Target, the Miro domain of mitochondrial Rho GTPase 1 from Neurospora crassa: STAVRICVCGDEGTGKSSLIASLVKGVFVANKIQAVLPQVTIPPTTGTPENVTTTIVDTSARPQDRTTLRKEIRKSNVILLVYSDHYSYERVALFWMPYFRSLGVNVPVVLCANKSDLVSDGNAAQVAEEEMLPVMAEFREIDSCIRTSAKEQKNVIEVFYLCQKAVTH

Starting binder, a nanobody (VHH): EVQLVESGGGLVQPGGSLRLSCAASGGTISNSTIGWFRQAPGKEREFVAAINVRIGAIAYADSVKGRFTISADNSKNTAYLQMNSLKPEDTAVYYCAKISSSGSMDWGQGTLVTVSS

Here is the predicted structure of the unmutated complex.
């Protein structure tokens, strides 16, 4: 079966690790804030409607971690790119998408608006898509977009399903 | 209140295997994350492995990946840690914990694993 490997990318402080930890909360218990969480695996028989093994890989955007970041991006067949505020939103087009291209990487990108305090109630996925339309129009690698909140448990599993579908569809 | 009882620890030679059990009573594990942690003498408690029992998501510490396997059996309300290819550095007291959706922790009392020639 097809294996899906999701590289979770984005600026520091956007909640990459919190999204991943929502799936397996024990990874925060050691009273050690690790720069990068252990990878998470969802086996095909127990948790995915796409019937695929899914590996979710956390990363660090810190300069000292760039070699590791590059390596993890190159191993993955889909990128989950996370932003959470105006600054990190602008960085999607100004840094992240050009950076992936500079690495020769053309895998699908799922764009995730995480924990934004600007989200009103309602159709969070539709609102996130409208906010992201200009960026999606500029970068065809961006396959889909969604708004998430690890704290409120909104769309946490759904974002990973979107990543799976980007690979299997 | 949930009570967790670990079992299966003991003395084993390097390269050997042990299977730890974490039996829960007073509540179900089916909507929880069950984690295994260990603490070696003079060291801080460290994460070993965890499973979200509801969705099956699993994480391992890098030091045990490929050697340890976590699983859960809802019908027995028990989680397991299969430990293969054991090394002396795996020597520690192993604790299981039930982690609720709110993040609160219920800990077992621990089971000693000693890996020595």
């Amino acid at each position: 079966s097809t294996a899906v490997r999701i590289c979770v990318c984005g600026d520091e402080g956007t909640g990459k690790s919190s999204l991943i930890a929502s799936l397996v909360k024990g990874v925060f218990v050691a009273n050690k804030i690790q720069a990068v969480l252990p990878q998470v695996t969802i086996p095909p028989t127990t948790g995915t409607p796409e019937n695929v093994t899914t590996t979710i890989v956390d990363t660090s955007a810190r300069p000292q971690d760039r070699t590791t970041l590059r390596k993890e991006i190159r191993k993955s067949n889909v990128i989950l790119l996370v932003y959470s505020d105006h600054y990190s939103y602008e960085r999607v087009a100004l840094f992240w998408m050009p950076y992936f291209r500079s690495l020769g990487v053309n895998v699908p990108v799922v764009l995730c608006a995480n924990k934004s305090d600007l989200v009103s109630d309602g159709n969070a996925a539709q609102v996130a898509e409208e906010e992201m339309l200009p960026v999606m129009a500029e970068f065809r690698e961006i396959d889909s977009c969604i708004r998430t909140s690890a704290k409120e448990q909104k769309n946490v599993i759904e974002v990973f399903y979107l990543c799976q579908k980007a690979v299997t569809h | 209140e949930v009570q967790l009882v670990e079992s299966g620890g003991g003395l084993v030679q390097p390269g050997g295997s042990l299977r730890l059990s974490c039996a829960a009573s007073g509540g179900t594990i089916s909507n929880s994350t069950i984690g295994w942690f260990r603490q070696a003498p003079g060291k801080e408690r460290e994460f070993v492995a965890a499973i979200n029992v509801r969705i099956g998501a699993i994480a391992y510490a890098d030091s045990v990946k490929g050697r340890f396997t976590i699983s859960a059996d809802n019908s027995k309300n028990t989680a397991y840690l299969q430990m293969n290819s054991l090394k002396p550095e795996d020597t520690a007291v192993y604790y299981c914990a039930k982690i609720s959706s709110s993040g609160s922790m219920d800990w077992g009392q621990g089971t000693l694993v000693t890996v020595s020639s």

Residues are numbered sequentially along each chain, without an antibody numbering scheme. The site took in a largely helical stretch of the target from L23 to A30, the loop residues beyond it, and a strand from V40 to I42 with its flanking loops. It offered several nonpolar side chains, along with backbone groups available for hydrogen bonding.

In the starting nanobody, CDR2 supplied a hydrogen bond from N52 to the backbone of target L23 and a backbone-to-backbone bond from I58 to target T41. In CDR3, I99 lay against target K25 and M105 against target V29. From the framework, F37 and W107 also met target V29, F47 covered target G26, V27 and P38, and K65 hydrogen-bonded to target Q39.

The structures and outcomes described here all came from computation, and no affinity was measured. Each design was made from, and compared with, the best one so far, called the incumbent.

## Design 1: N52→M + A57→V

The CDR2 edits N52→M + A57→V were predicted to destabilize the complex severely. In the starting nanobody, N52 bonded to the backbone of target L23, while A57 sat at the edge of contact with target L23, V24 and the V40–I42 strand. The variant could not be placed reliably on the target. Methionine lacks the amide that made the hydrogen bond, and valine may have been too bulky for the space beside the strand, but the two effects could not be separated. The starting design remained the incumbent.

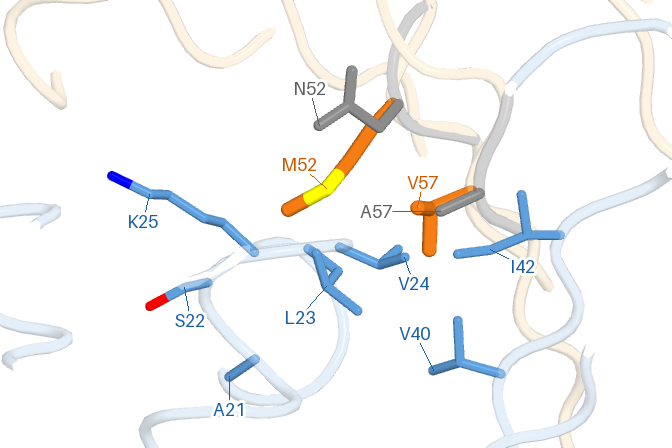
N52→M + A57→V laid onto the earlier pose near target L23, V24, V40 and I42, with old side chains in gray, new ones in orange and target residues in blue. Each close-up shows one of several predicted models, with close polar atoms joined by dashes; a bond that most other predictions lack is treated as absent in the text.

## Design 2: A50→G + I99→R

Combining A50→G in CDR2 with I99→R in CDR3 was predicted to destabilize the complex. Binder A50 had only grazed target V24, and its replacement only grazed target V27. Binder R99 contacted target G26 and hydrogen-bonded to its backbone, but gave up the packing that isoleucine had made against target K25. The new bond may not have repaid the cost of bringing a positive charge near a lysine, or glycine may have loosened the binder's own structure. Neither edit was kept.

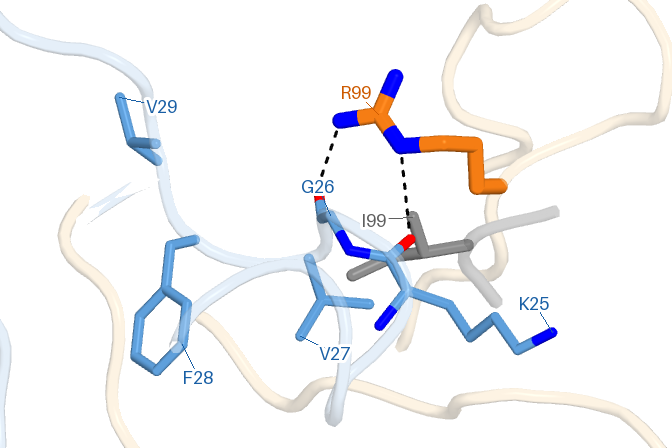
I99→R beside the target segment from K25 to V29.

## Design 3: A57→N + I58→M

A large loss of stability was predicted for the complex with A57→N + I58→M. These CDR2 neighbors faced the target strand, where A57 had made only glancing contacts and I58 had paired its backbone with target T41. No dependable binding geometry emerged after the change. A larger, polar residue at binder position 57 may have suited its mostly nonpolar surroundings poorly, although the edit at 58 could equally have been responsible. The incumbent was unchanged.

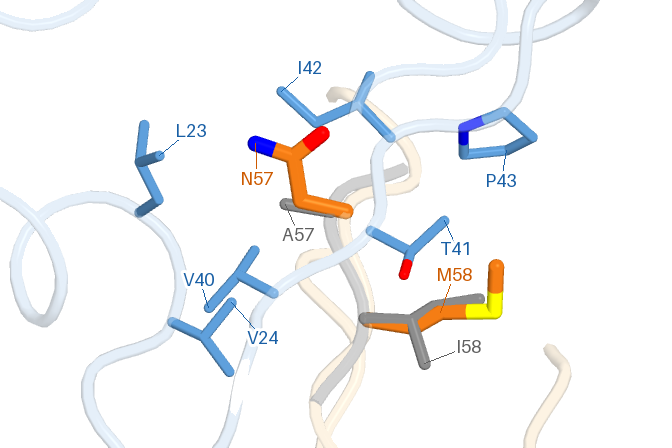
A57→N + I58→M laid onto the earlier pose, with target L23, V24 and V40 to P43.

## Design 4: G56→P

The single CDR2 edit G56→P was predicted to stabilize the complex. Glycine had made only faint contact with target T41, P43 and T46. Proline rested against target P43 and T45, and the adjacent binder I55 gained packing against target L23. The proline ring adds nonpolar surface and restricts the backbone, so it plausibly both filled a space and held the loop in a useful shape. This design became the incumbent.

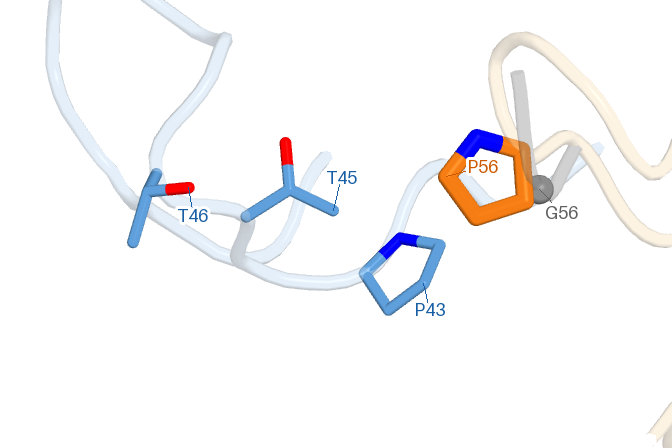
G56→P next to target P43, T45 and T46.

## Design 5: I58→T

With P56 in place, I58→T was predicted to destabilize the complex strongly. The backbone bond between binder I58 and target T41 had joined CDR2 to the target strand, and the threonine variant had no trustworthy pose. Threonine has the same backbone groups as isoleucine, so that contact alone did not explain the result. The edit was discarded.

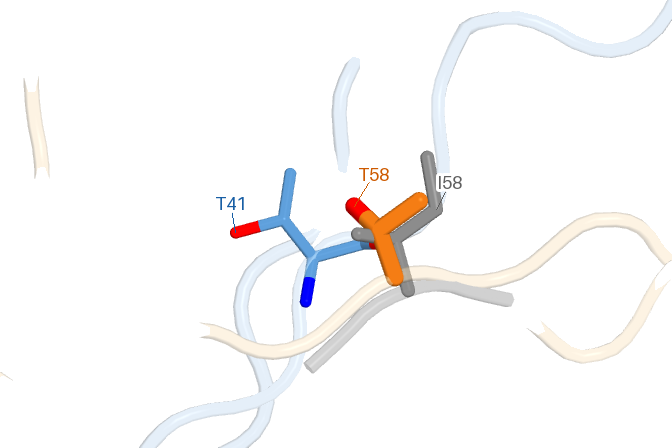
I58→T opposite target T41.

## Design 6: I58→T + M105→Q

The pair I58→T + M105→Q was predicted to destabilize the complex, though less drastically than I58→T alone. Here a pose was obtained, and binder T58 kept the backbone bond to target T41. In CDR3, M105 had by now only brushed target V29, and glutamine made no consistent contact. Elsewhere, binder F47 gained packing against target P38, and binder A59 against target V40.

Threonine was therefore compatible with the strand pairing in the model. The contacts did not reveal why the double edit fared less badly than the single one. The design from G56→P remained the incumbent.

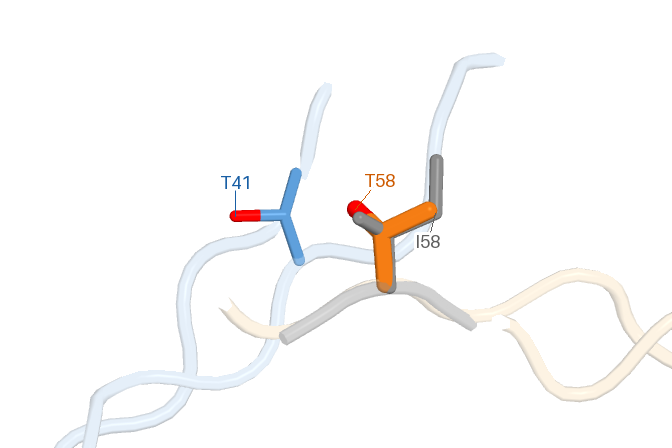
I58→T shown with target T41.

## Design 7: I58→R

For I58→R, the prediction was a sharply destabilized complex. The pairing of binder position 58 with target T41 gave way to an uncertain placement of the whole nanobody. Arginine is long, flexible and charged, and may have supported this segment less well than a compact hydrophobic residue did. Isoleucine was retained.

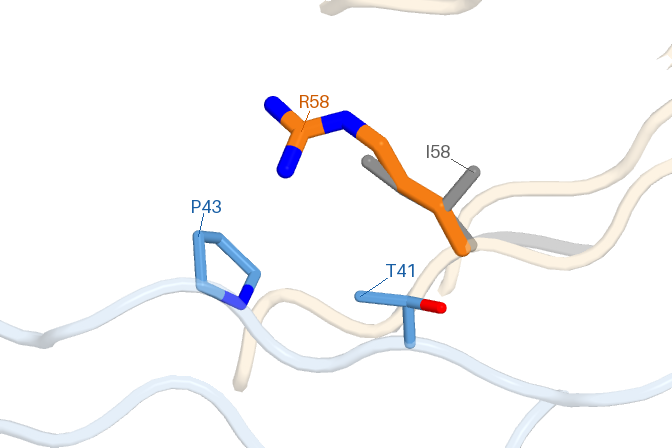
I58→R near target T41 and P43.

## Design 8: I58→V

The edit I58→V was predicted to destabilize the complex greatly. Valine is hydrophobic and β-branched like isoleucine, and is only one carbon smaller, yet the modelled pose that had included the bond to target T41 was no longer reliable. Hydrophobicity and a preference for strand geometry thus seemed insufficient here. The exact shape of isoleucine may have mattered, but its contacts did not show how. The incumbent stood.

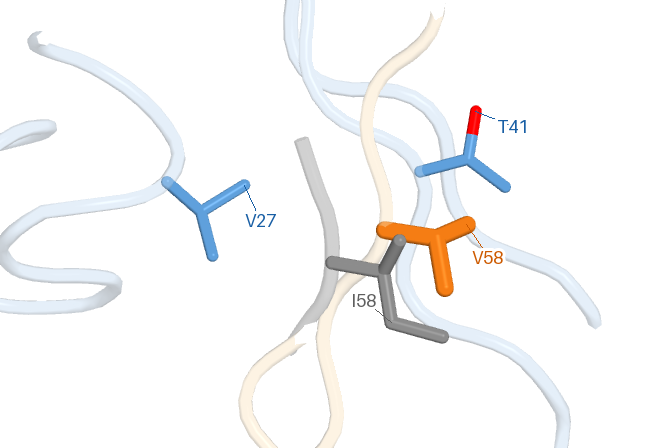
I58→V with target V27 and T41.

## Design 9: I99→V

In CDR3, I99→V was predicted to stabilize the complex. Isoleucine had lain against target K25, whereas valine reached both K25 and V27 of the target. Binder M105 also gained packing against target A30. The shorter side chain may have let CDR3 settle closer to the helical stretch while still offering a nonpolar surface to the hydrocarbon part of the lysine. The new incumbent carried P56 and V99.

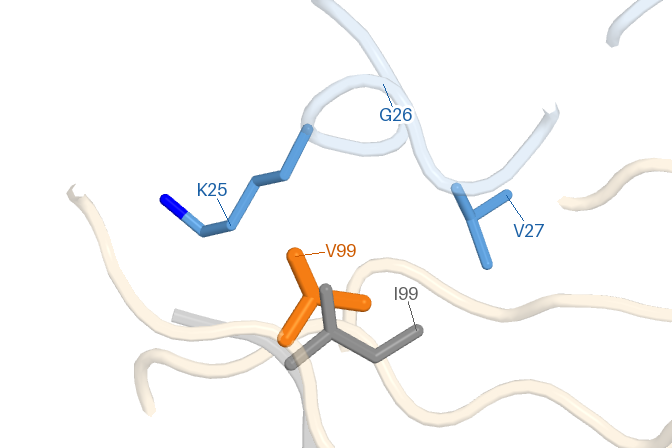
I99→V beside target K25, G26 and V27.

## Design 10: I58→T

On the background containing V99, I58→T was predicted to cause a major destabilization of the complex. The incumbent still had the backbone bond from binder I58 to target T41, but the variant could not be positioned with any certainty. The change in CDR3 had evidently not made threonine acceptable in CDR2, and the edit was dropped.

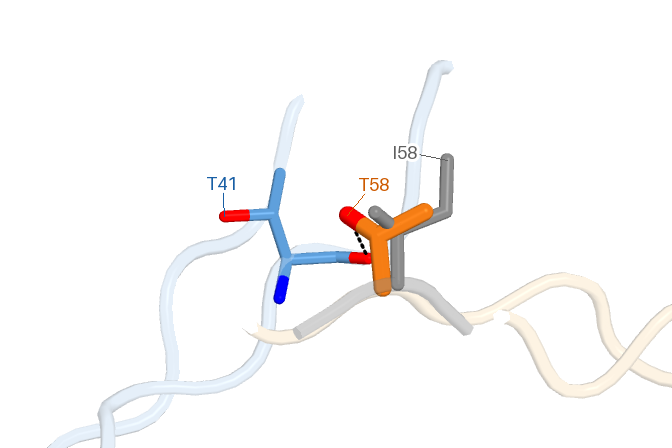
I58→T across from target T41.

## Design 11: N31→D + M105→F

Together, N31→D in CDR1 and M105→F in CDR3 were predicted to stabilize the complex. Binder residue 31 made only marginal contact with target K25, both before and after. At binder position 105, methionine had covered target V27 and A30, and phenylalanine extended that coverage to target V29.

A broad aromatic ring suits such a patch of small nonpolar side chains, which made it a plausible source of the gain. Aspartate might also have attracted the lysine from a distance, although no salt bridge appeared. Neither edit was tested alone, and both passed into the new incumbent.

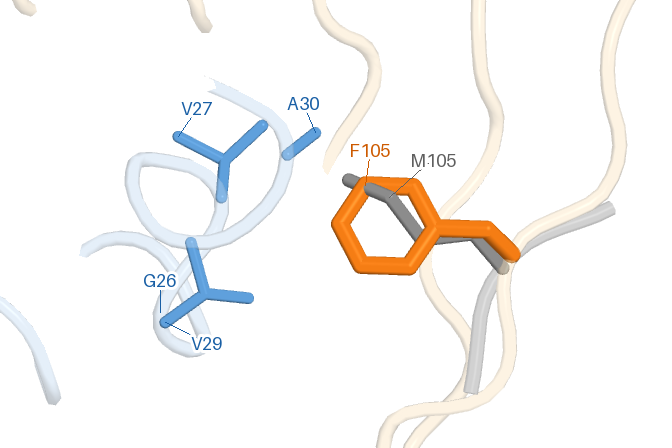
M105→F with target G26, V27, V29 and A30.

## Design 12: V99→K + S101→T

The CDR3 edits V99→K + S101→T were predicted to leave the complex far less stable. Binder V99 had fitted against target K25 and V27, while S101 had scarcely reached target K25. No credible pose was found for the variant. Lysine, like arginine in design 2, would bring a long, positive side chain close to the target's own lysine. That was a reasonable suspect, but both designs included a second edit, so it remained an inference. The incumbent was kept.

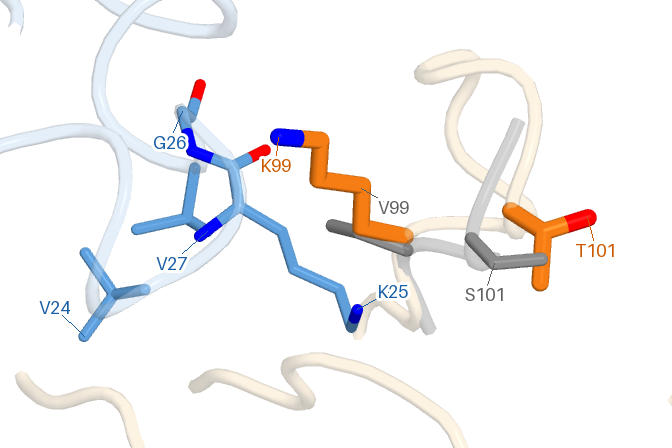
V99→K + S101→T laid onto the earlier pose beside target V24 to V27.

## Design 13: T33→R

The CDR1 edit T33→R was predicted to destabilize the complex profoundly. In the incumbent, binder T33 hydrogen-bonded to the backbone of target V24 and nestled against target V24, K25 and V27. With arginine, the model no longer settled on a convincing arrangement. Threonine offers a hydroxyl and a methyl group within a small volume, and arginine probably could not fit the same space, with its charge near target K25 a possible further cost. T33 was retained.

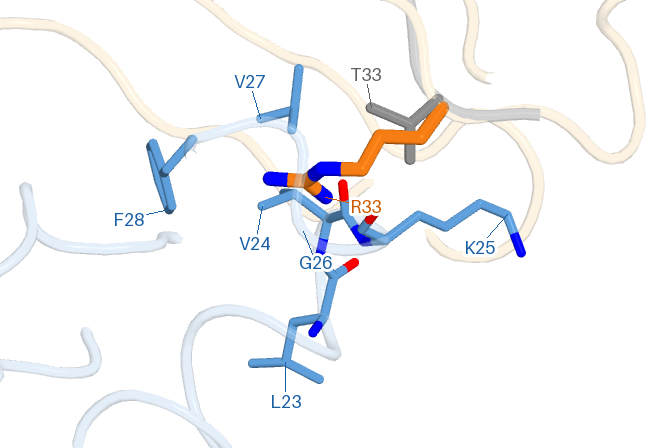
T33→R laid onto the earlier pose against target L23 to F28.

## Design 14: I58→N

A much less stable complex was predicted for I58→N. Where binder I58 had paired with target T41, the variant gave no well-defined binding mode. Asparagine is polar and favors strands less than isoleucine does, but the similar result with valine meant that these properties could not be the whole explanation. The incumbent again kept I58.

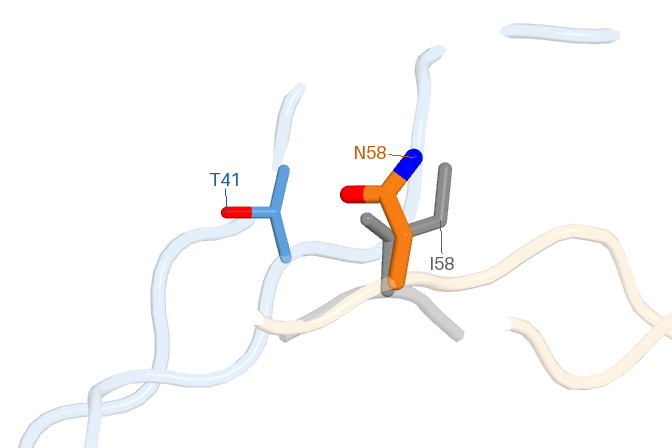
I58→N laid onto the earlier pose opposite target T41.

## Design 15: T33→Y

Introducing T33→Y was predicted to destabilize the complex heavily. Threonine had combined a bond to the backbone of target V24 with close packing on either side of the bend from target V24 to V27, whereas the tyrosine variant's placement was unresolved. Tyrosine also has a hydroxyl, but carries it at the far end of a large ring. Since a neutral residue fared as poorly as arginine, excess size was the simplest shared explanation. The edit was not adopted.

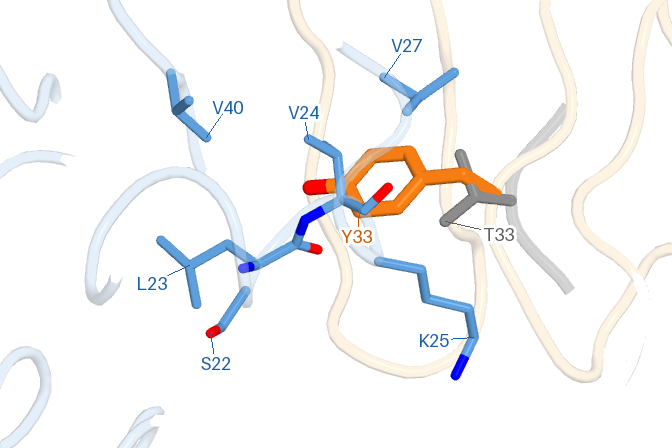
T33→Y laid onto the earlier pose near target L23, V24, K25, V27 and V40.

## Design 16: F105→Q

In CDR3, F105→Q was predicted to destabilize the complex. Phenylalanine had spanned target V27, V29 and A30, while glutamine only skimmed A30. Binder R45 lost its hydrogen bond to the backbone of target A30, binder W107 lost its packing against the same residue, and binder N52 lost its packing against target V24. A new contact between binder A50 and target V24 did not make up the difference.

The ring thus appeared both to cover a nonpolar patch and to support neighboring contacts. This comparison favored phenylalanine over glutamine, without settling its advantage over the original methionine. F105 stayed.

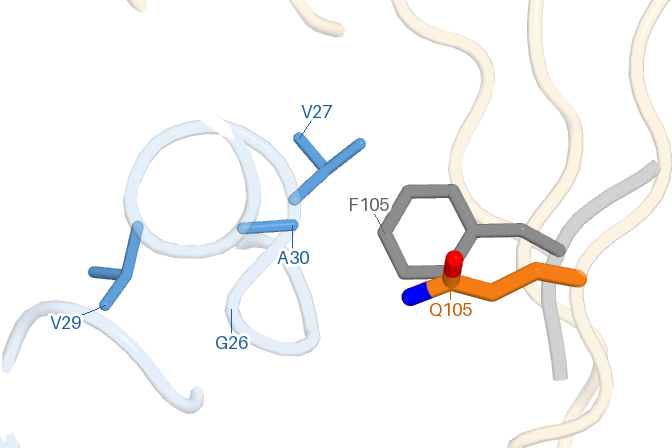
F105→Q beside target G26, V27, V29 and A30.

## The resulting nanobody

The best design overall was design 11, which carried N31→D + G56→P + I99→V + M105→F. It was predicted to form a far more stable complex than the starting nanobody, and its interface was modelled with confidence.

Its sequence was: EVQLVESGGGLVQPGGSLRLSCAASGGTISDSTIGWFRQAPGKEREFVAAINVRIPAIAYADSVKGRFTISADNSKNTAYLQMNSLKPEDTAVYYCAKVSSSGSFDWGQGTLVTVSS

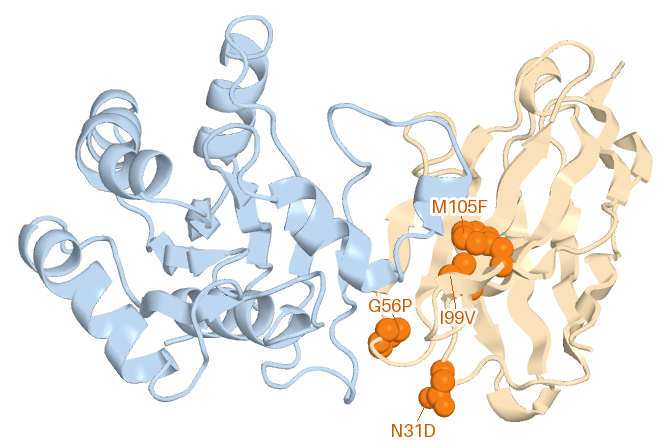
The whole final complex, with the target in pale blue, the binder in pale orange and the side chains that differ from the start as orange spheres.

## What the target favors

Along the target's helical stretch, the predictions favor closely fitted side chains. Binder position 33 suits a small residue such as threonine, which can pack and also bond to the backbone of target V24. Position 99 suits a compact hydrophobe against target K25 and V27, with valine preferred to isoleucine. Position 105 suits a large nonpolar group such as phenylalanine over target V27, V29 and A30.

In CDR2, the predictions favor proline at 56 against target P43, and isoleucine at 58, whose backbone pairs with target T41. The best model also retains the bond from N52 to the backbone of target L23 and the small A57 against that leucine, although neither position was varied alone. Binder I55 adds packing against target L23 and I42, and binder A59 against target F28.

The framework completes the modelled interface through residues that were never edited. Binder F37, F47 and W107 cover target V27, F28, A30, N31 and P38 between them, binder R45 bonds to the backbone of target A30, and binder E44 forms a salt bridge with target K32.

The predictions argue against bulky residues at binder position 33, glutamine at 105 and, more tentatively, long positive side chains at 99. They also argue against replacing I58, since every design that did so, even with valine, was predicted to destabilize the complex.